The starting design was a nanobody modelled against a SPOR domain-containing protein from Rhodobacterales. All three of its CDR loops met the target, with CDR2 resting on helical surface and CDR3 lying along a strand and the loop that follows it.

Target sequence: PQTSSLDRPYIQIGIFSVEANANRTAQMMRDADLSPIVHEQSSSGRTFWRVVIGPAQTSAERNRMRETVRGLGFTDAYFVTN

Starting nanobody: QVQLVESGGGVVQAGGSLRLSCAASGSIYKILVMAWYRQAPGNVRRLVAAILPAGGTTNYEDSVRGRFTISRDNAENTVSLQMNSLKPEDTAIYYCNVEYAVSPGEPSRQSWGQGTQVTVSS

Folding the sequences together gives this model.
Amino acid sequence: PQTSSLDRPYIQIGIFSVEANANRTAQMMRDADLSPIVHEQSSSGRTFWRVVIGPAQTSAERNRMRETVRGLGFTDAYFVTN
Amino acid sequence: QVQLVESGGGVVQAGGSLRLSCAASGSIYKILVMAWYRQAPGNVRRLVAAILPAGGTTNYEDSVRGRFTISRDNAENTVSLQMNSLKPEDTAIYYCNVEYAVSPGEPSRQSWGQGTQVTVSS
């Protein structure tokens, strides 16, 4: 992926405990022409799947992506570094 | 910590309809996914249908597509499964499942209902 000058070029959608649900959410993002990434992570012996979209290259693009995500019902989505 | 109460199961003849309902209560910041699973005797529990909060996006098992409709009521934290054109193969214990977060930025958790029996006789 291209590098970005933004401090937080990704938007976090959710941290799922069910892999299939993370993948369903990612597919929803792809269907909306967004670029999802599903990160598999472990914490305290449990596996989680964190869904983000990005990276955005400009603040305008990032804001547009957030508005799309909010329109999909993810109203508490927030900017993250990766 | 989240309690799920299912209702609506029972015995019905093939071709009939049933509507399952499941209400979620407890400490919930947001619900990520609501779903119905089923488990027939001798089989593993399998997804029947899932609904995501955004836009009502739904997923269905191939064998129920077109016959079952999943829906949710956001104000009541309730998910329903309208089951039409029931077949004996639909006989199973149906379980409500919710993936939810208790606070912002926290990994989600799951809760399961006790299950409700659906029996379709031919």

Nothing was measured in a laboratory: the structures were computed, and every effect was judged from those predictions. Residues are numbered sequentially along each chain, not by an antibody scheme. Every edit was made in the binder, and each mutant was compared with the parent sequence, meaning the best design up to that point.

The first mutant combined Tyr29→Lys, Val33→Leu, Asn59→Met and Pro107→Ser. Tyr29 had hydrogen-bonded to the target's Asp76 and Asn59 to its Arg24, while Val33 lay against its Asn21 and Pro107 against its Ile15 and Phe48. Applied to the parent sequence, these edits were predicted to disfavor binding strongly. The model found no reliable placement for the binder, so the blame could not be divided among them.

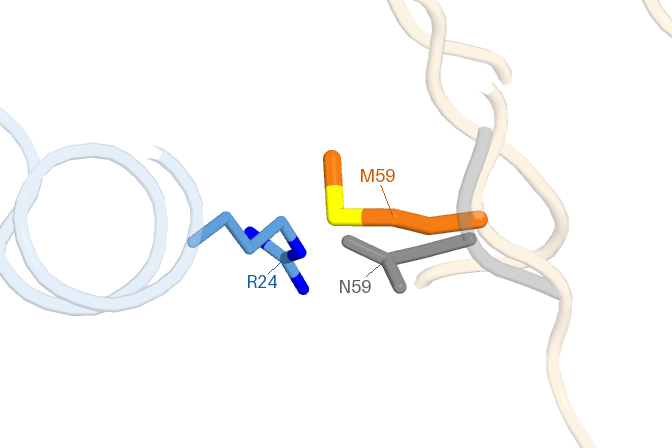
Asn59→Met beside target Arg24, laid onto the parent's pose, with the old side chain gray, the new one orange and target residues blue. Here and below, any dashes link polar atoms that lie close in one sampled model; the description keeps to bonds found in a majority of the models.

Next came Thr57→Met in CDR2 and Gly105→Ser in CDR3. Thr57 had rested on target Met28, and Gly105 only grazed target Ile15 and Tyr78. With these edits, the modelled binder appeared to bind more tightly, and both were carried forward. Met57 reached target Gln27 as well as Met28, whereas Ser105 stayed at the margin. The longer side chain may have covered more of the helix, though neither edit was tested alone.

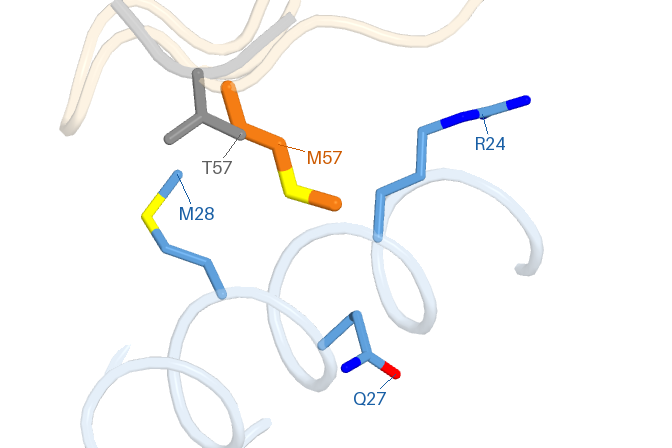
Thr57→Met with target Arg24, Gln27 and Met28.

Leu32→Phe, Val33→Gly, Pro107→Ile and Ser108→Asp were made together. Leu32 had leaned on target Phe16, Val33 on Asn21, and Pro107 on Ile15 and Phe48, while Ser108 hydrogen-bonded to target Ile15 and Ser17. The predicted effect on binding was a large reduction. No dependable pose emerged, and any of these disturbances around the target's strand could have contributed.

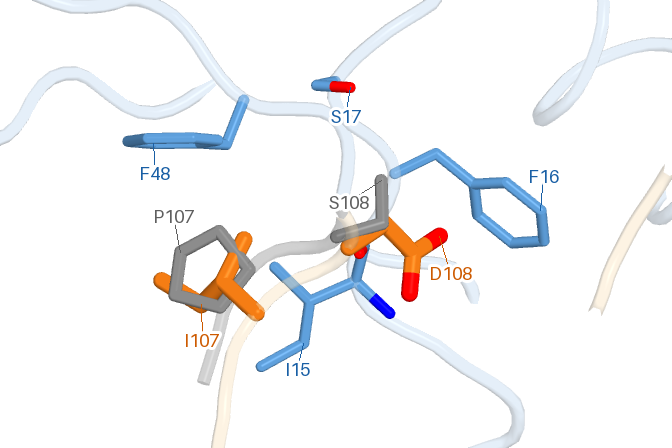
Ser108→Asp and Pro107→Ile, laid onto the parent's pose, with target Ile15, Phe16, Ser17 and Phe48.

Asn59→Arg was paired with Glu106→Arg. Asn59 had packed against and hydrogen-bonded to target Arg24, and Glu106 merely brushed target Ile15. In the model, the pair seemed to hurt binding. Arg106 remained peripheral, but Arg59 lost the hydrogen bond and hardly met Arg24, plausibly because two positive side chains repel each other.

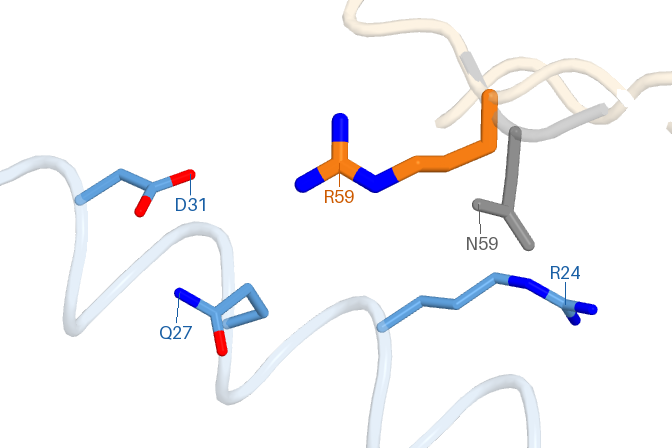
Asn59→Arg with target Arg24, Gln27 and Asp31.

Arg109→Glu reversed the charge of a CDR3 residue that had only skimmed target Ser17. The edit was predicted to be binding-neutral and was not kept. Glu109 formed a salt bridge with target Arg46, while the binder's Met57 slipped off target Gln27. Exposed salt bridges often add little, since water already satisfies both charges.

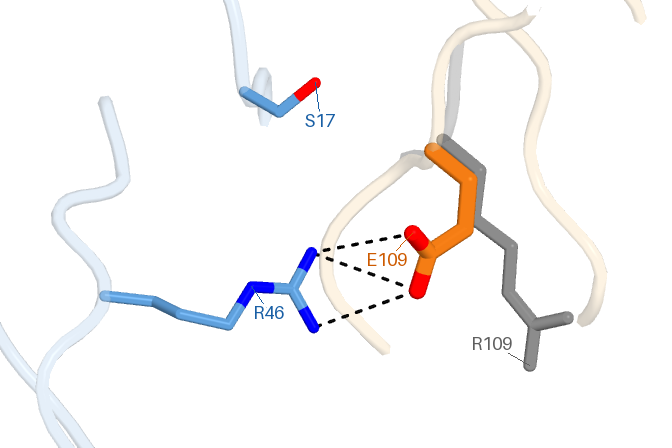
Arg109→Glu with target Ser17 and Arg46.

Glu106→Arg was then made alone, at the position that had brushed target Ile15. The modelled binder appeared to bind about as tightly, and the parent sequence stayed. Arg106 made as little contact as the glutamate, which pointed to Asn59→Arg as the likely cause of the earlier pair's loss.

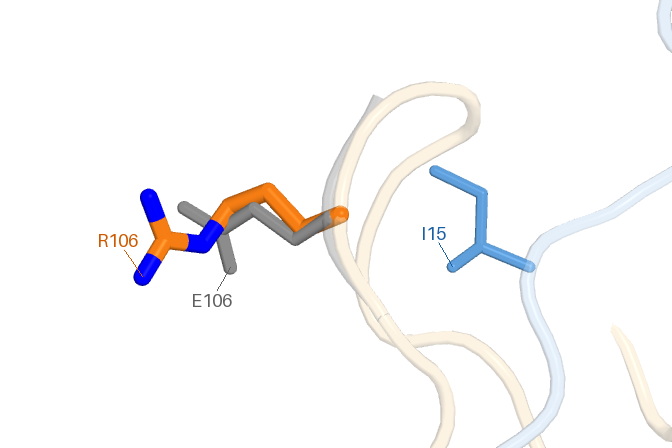
Glu106→Arg with target Ile15.

Another mutant carried Pro107→Tyr and Ser108→Asn. The proline had sat on target Ile15 and Phe48, and the serine had bonded to target Ile15 and Ser17. The computed effect was a steep reduction in binding. Tyr107 exchanged Phe48 for target Arg46, and Asn108 kept the backbone bond to Ile15 but lost its bonds to Ser17. The binder's Glu99 also lost its bond to the backbone of target Val18, suggesting that the larger residues had unseated CDR3.

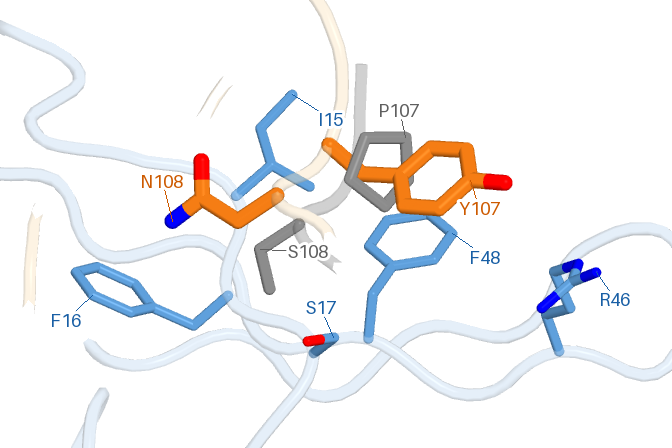
Ser108→Asn and Pro107→Tyr with target Ile15, Phe16, Ser17, Arg46 and Phe48.

Gly55→Trp, Asn59→Thr, Glu99→His and Ser108→Thr all replaced hydrogen-bonding residues. Gly55 had bonded to the backbone of target Leu72, Asn59 to Arg24, Glu99 to Ser17, Val18 and Asn21, and Ser108 to Ile15 and Ser17. The set seemed to hurt predicted binding badly. The binder could not be placed with confidence, leaving each edit's share unknown.

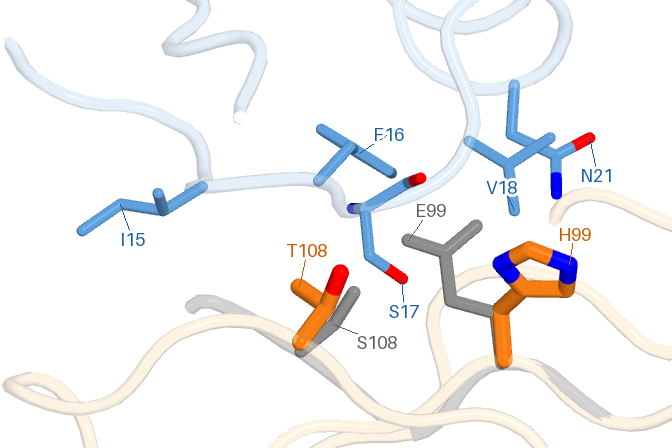
Glu99→His and Ser108→Thr, laid onto the parent's pose, with target Ile15, Phe16, Ser17, Val18 and Asn21.

Met57→Thr restored the original residue where methionine had covered target Gln27 and Met28, and Ser108→Gly removed the hydroxyl that bonded to target Ser17. Together they were predicted to be binding-neutral, and neither was kept. Thr57 touched Met28 alone, and Gly108 preserved the backbone bonds to Ile15 and Ser17. Unless the edits offset each other, neither the methionine nor the hydroxyl was essential.

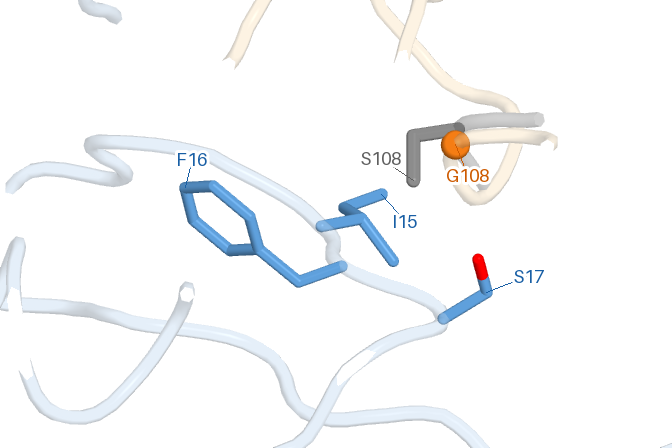
Ser108→Gly with target Ile15, Phe16 and Ser17.

Tyr29→Asn shortened a CDR1 residue that had packed against and hydrogen-bonded to target Asp76. With this edit, the modelled binder appeared to bind more tightly, and it became the parent sequence. Asn29 made no lasting contact, and the binder's Lys30 lost its salt bridge to Asp76. However, Pro104 in CDR3 settled onto target Asp76 and Tyr78 and made a backbone hydrogen bond to Gln12. Removing the ring may have made room for a better-fitting loop.

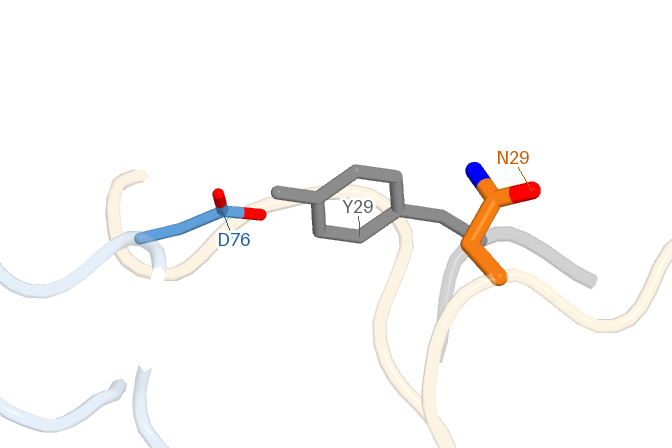
Tyr29→Asn with target Asp76.

Val33→Leu, Met57→Arg, Ser105→Arg and Arg109→Glu came as a group. Val33 had touched target Asn21, Met57 had lain on Gln27 and Met28, Ser105 now rested on Tyr78, and Arg109 skimmed Ser17. The predicted effect was an improvement, and all four were carried forward. Leu33, Arg105 and Glu109 kept the same neighbors, while Arg57 bonded to the backbone of target Asp31 and packed against Ala32 and Leu72. The pose shifted, bringing the binder's framework into play: Tyr37 bonded to target Asn21, and Leu47 met Ala20 and Arg24. This broader hold on the helix may explain the gain, but no single edit could be credited.

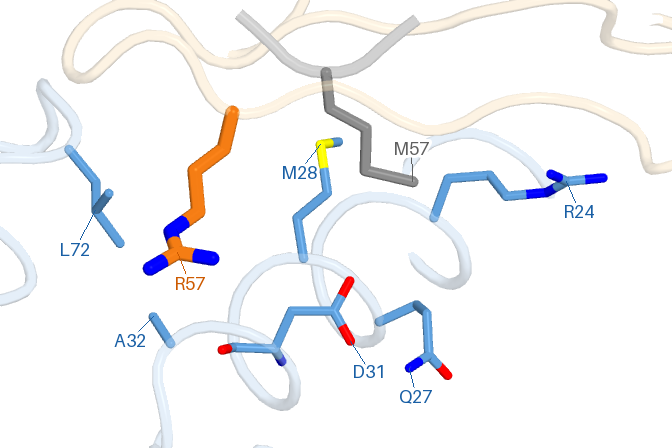
Met57→Arg with target Arg24, Gln27, Met28, Asp31, Ala32 and Leu72.

Leu52→Gln put a polar side chain where leucine had nestled among target Thr25, Met28, Leu72 and Phe74. The edit seemed to hurt predicted binding. Gln52 retained only Met28 and Leu72, and the binder's Ala54 and Arg57 lost their bonds to the target backbone. An amide probably suited this largely hydrophobic patch poorly.

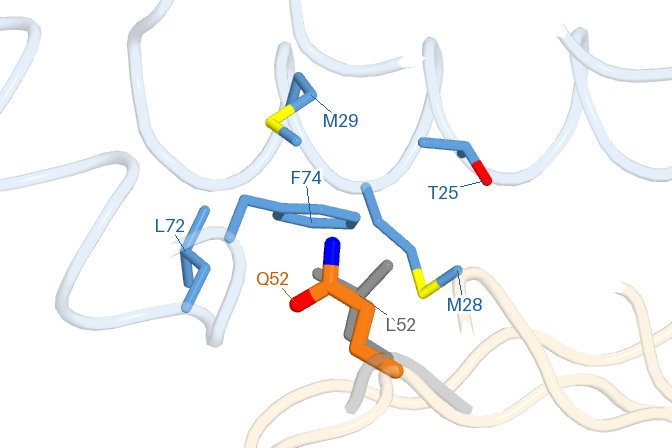
Leu52→Gln with target Thr25, Met28, Met29, Leu72 and Phe74.

Ala50→Phe enlarged a CDR2 residue that had scarcely reached target Met28. Applied to the parent sequence, it was predicted to disfavor binding heavily. The ring packed against target Arg24, Thr25 and Met28, but the binder's Leu47 left Ala20, Pro53 left Phe74, and Ala54 lost its backbone bond to Leu72. The ring probably acted as a wedge, making its own contacts at its neighbors' expense.

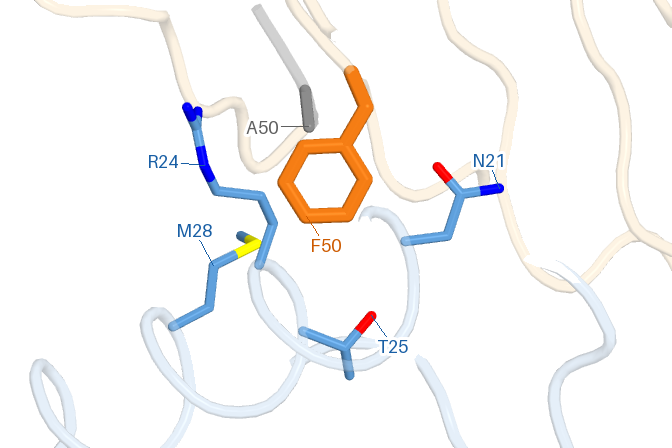
Ala50→Phe with target Asn21, Arg24, Thr25 and Met28.

Arg105→Tyr changed a residue lying on target Tyr78. The modelled binder appeared to bind about as tightly, so arginine stayed. Tyr105 packed on the same ring, and the backbone bond from the binder's Pro104 moved from target Gln12 to Tyr78. Positive charge therefore seemed unnecessary here.

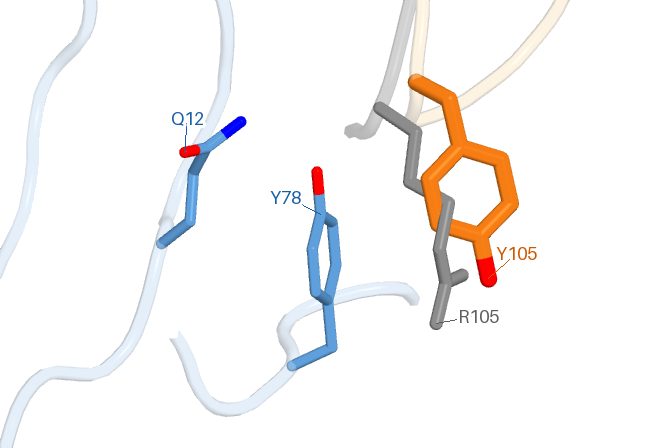
Arg105→Tyr with target Gln12 and Tyr78.

Leu32→Pro was combined with Glu99→Ser. Both old residues had touched target Phe16, and Glu99 had also hydrogen-bonded to Asn21, the Ser17 side chain, and the backbone of Ser17 and Val18. The computed effect was a large reduction in binding. Pro32 met target Phe74 instead of Phe16, while Ser99 kept Phe16 and Asn21 but lost Ser17 and Val18. A carboxylate is well suited to backbone NH groups exposed just before a helix, and serine was probably too short to substitute, although the proline may also have done harm.

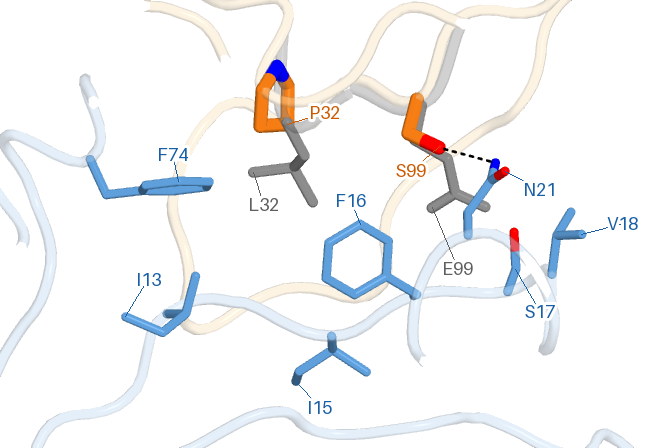
Glu99→Ser and Leu32→Pro with target Ile13, Ile15, Phe16, Ser17, Val18, Asn21 and Phe74.

Ala54→Lys altered a residue that had touched target Leu72 and bonded to it backbone to backbone. The edit seemed not to matter for predicted binding and was dropped. Lys54 kept both interactions and added contact with target Gly73, suggesting that the main chain did the work here.

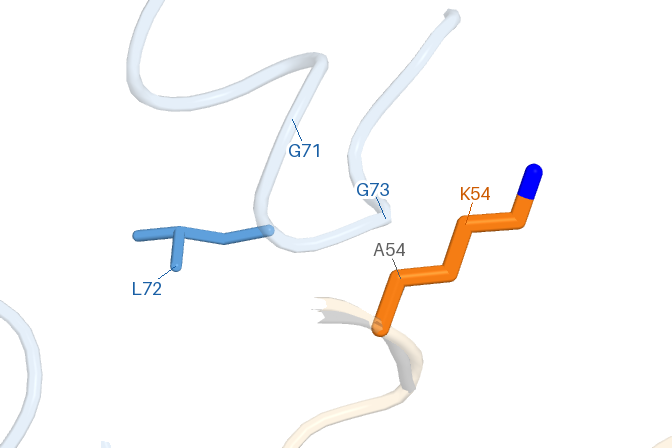
Ala54→Lys with target Gly71, Leu72 and Gly73.

Asn97→Arg and Glu99→Phe replaced residues that had both bonded to target Asn21, with Glu99 also holding Phe16, Ser17 and Val18. The pair was predicted to disfavor binding strongly. The binder took a different pose, with Arg97 forming a salt bridge to target Asp31 and Phe99 lying on Arg24, Gln27 and Met28. These contacts apparently could not replace the original polar network.

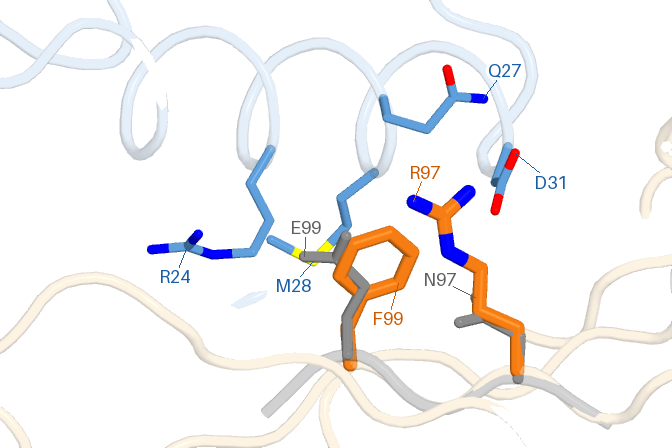
Glu99→Phe and Asn97→Arg with target Arg24, Gln27, Met28 and Asp31, the parent laid onto the mutant's pose.

Ser108→Ile placed a branched hydrophobic residue where serine had bonded to target Ile15 and Ser17. With it, the modelled binder appeared to bind far less tightly. Ile108 kept backbone bonds to both and packed against target Gly14, Ile15 and Phe16, but the binder's Leu32 left Phe16 and Glu99 no longer packed on Ser17 and Val18. Since glycine had been tolerated in an earlier mutant, crowding was a likelier cause than the missing hydroxyl.

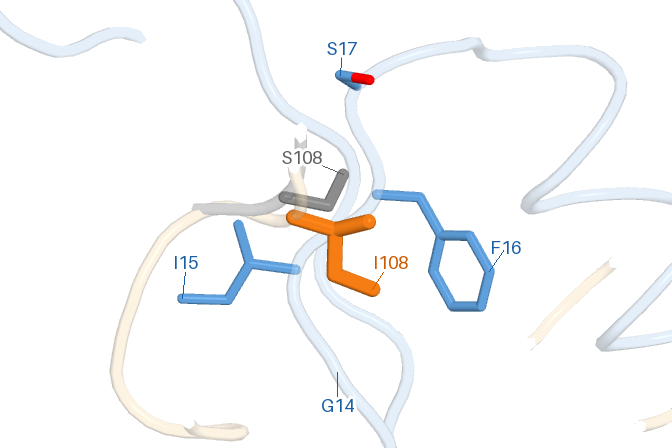
Ser108→Ile with target Gly14, Ile15, Phe16 and Ser17.

Leu52→Phe offered a larger hydrophobic side chain to the patch formed by target Thr25, Met28, Leu72 and Phe74. The predicted effect on binding was a reduction. Phe52 kept those neighbors and added target Met29, but the binder's Arg57 lost its bond to the Asp31 backbone, as it had with glutamine at position 52. The patch seemed to select for shape as well as hydrophobicity.

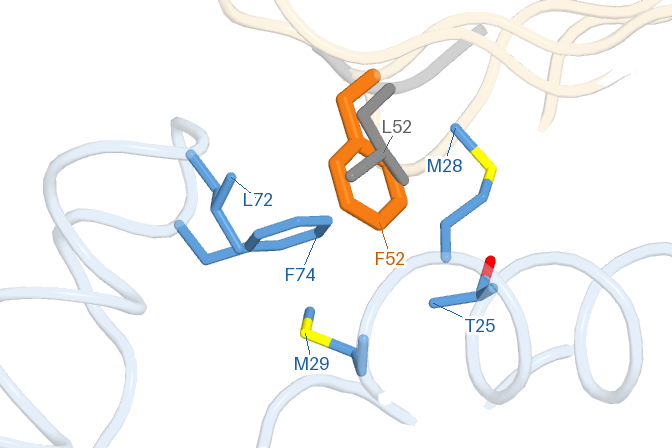
Leu52→Phe with target Thr25, Met28, Met29, Leu72 and Phe74.

The best design overall carried Tyr29→Asn, Val33→Leu, Thr57→Arg, Gly105→Arg and Arg109→Glu relative to the start. It was predicted to bind far better than the starting nanobody, with a confidently modelled interface.

Final nanobody: QVQLVESGGGVVQAGGSLRLSCAASGSINKILLMAWYRQAPGNVRRLVAAILPAGGRTNYEDSVRGRFTISRDNAENTVSLQMNSLKPEDTAIYYCNVEYAVSPREPSEQSWGQGTQVTVSS

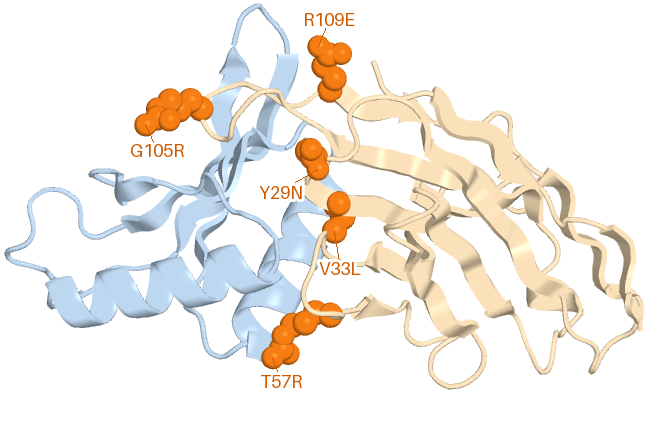
The whole final complex, with the target pale blue, the binder pale orange, and side chains that differ from the start as orange spheres.

The predictions favored a binder that held the target in three places. Along the target's stretch from Ile15 to Asn21, they favored glutamate at binder position 99 and a very small residue at 108 whose backbone could pair with Ile15. Leu32 and Pro107 supported these by resting on target Phe16 and Phe48. On the target's helices, they favored leucine at 52 for the Met28, Leu72 and Phe74 patch, a small residue at 50, and a neutral hydrogen-bonding asparagine at 59 facing Arg24, with the binder's Tyr37, Leu47, Arg57 and Asn97 extending the hold in the best design. Near target Asp76 and Tyr78, they favored asparagine over tyrosine at 29, which seemed to let Pro104 settle in.

Binder positions 54, 105, 106 and 109 tolerated changes of charge in the mutants tried. The things to avoid, by these predictions, were bulk at 50 or 108, glutamine or phenylalanine at 52, arginine at 59, and probably any replacement of Glu99, though that residue was only ever changed alongside others. A new contact was worth little when it pushed established ones out of place.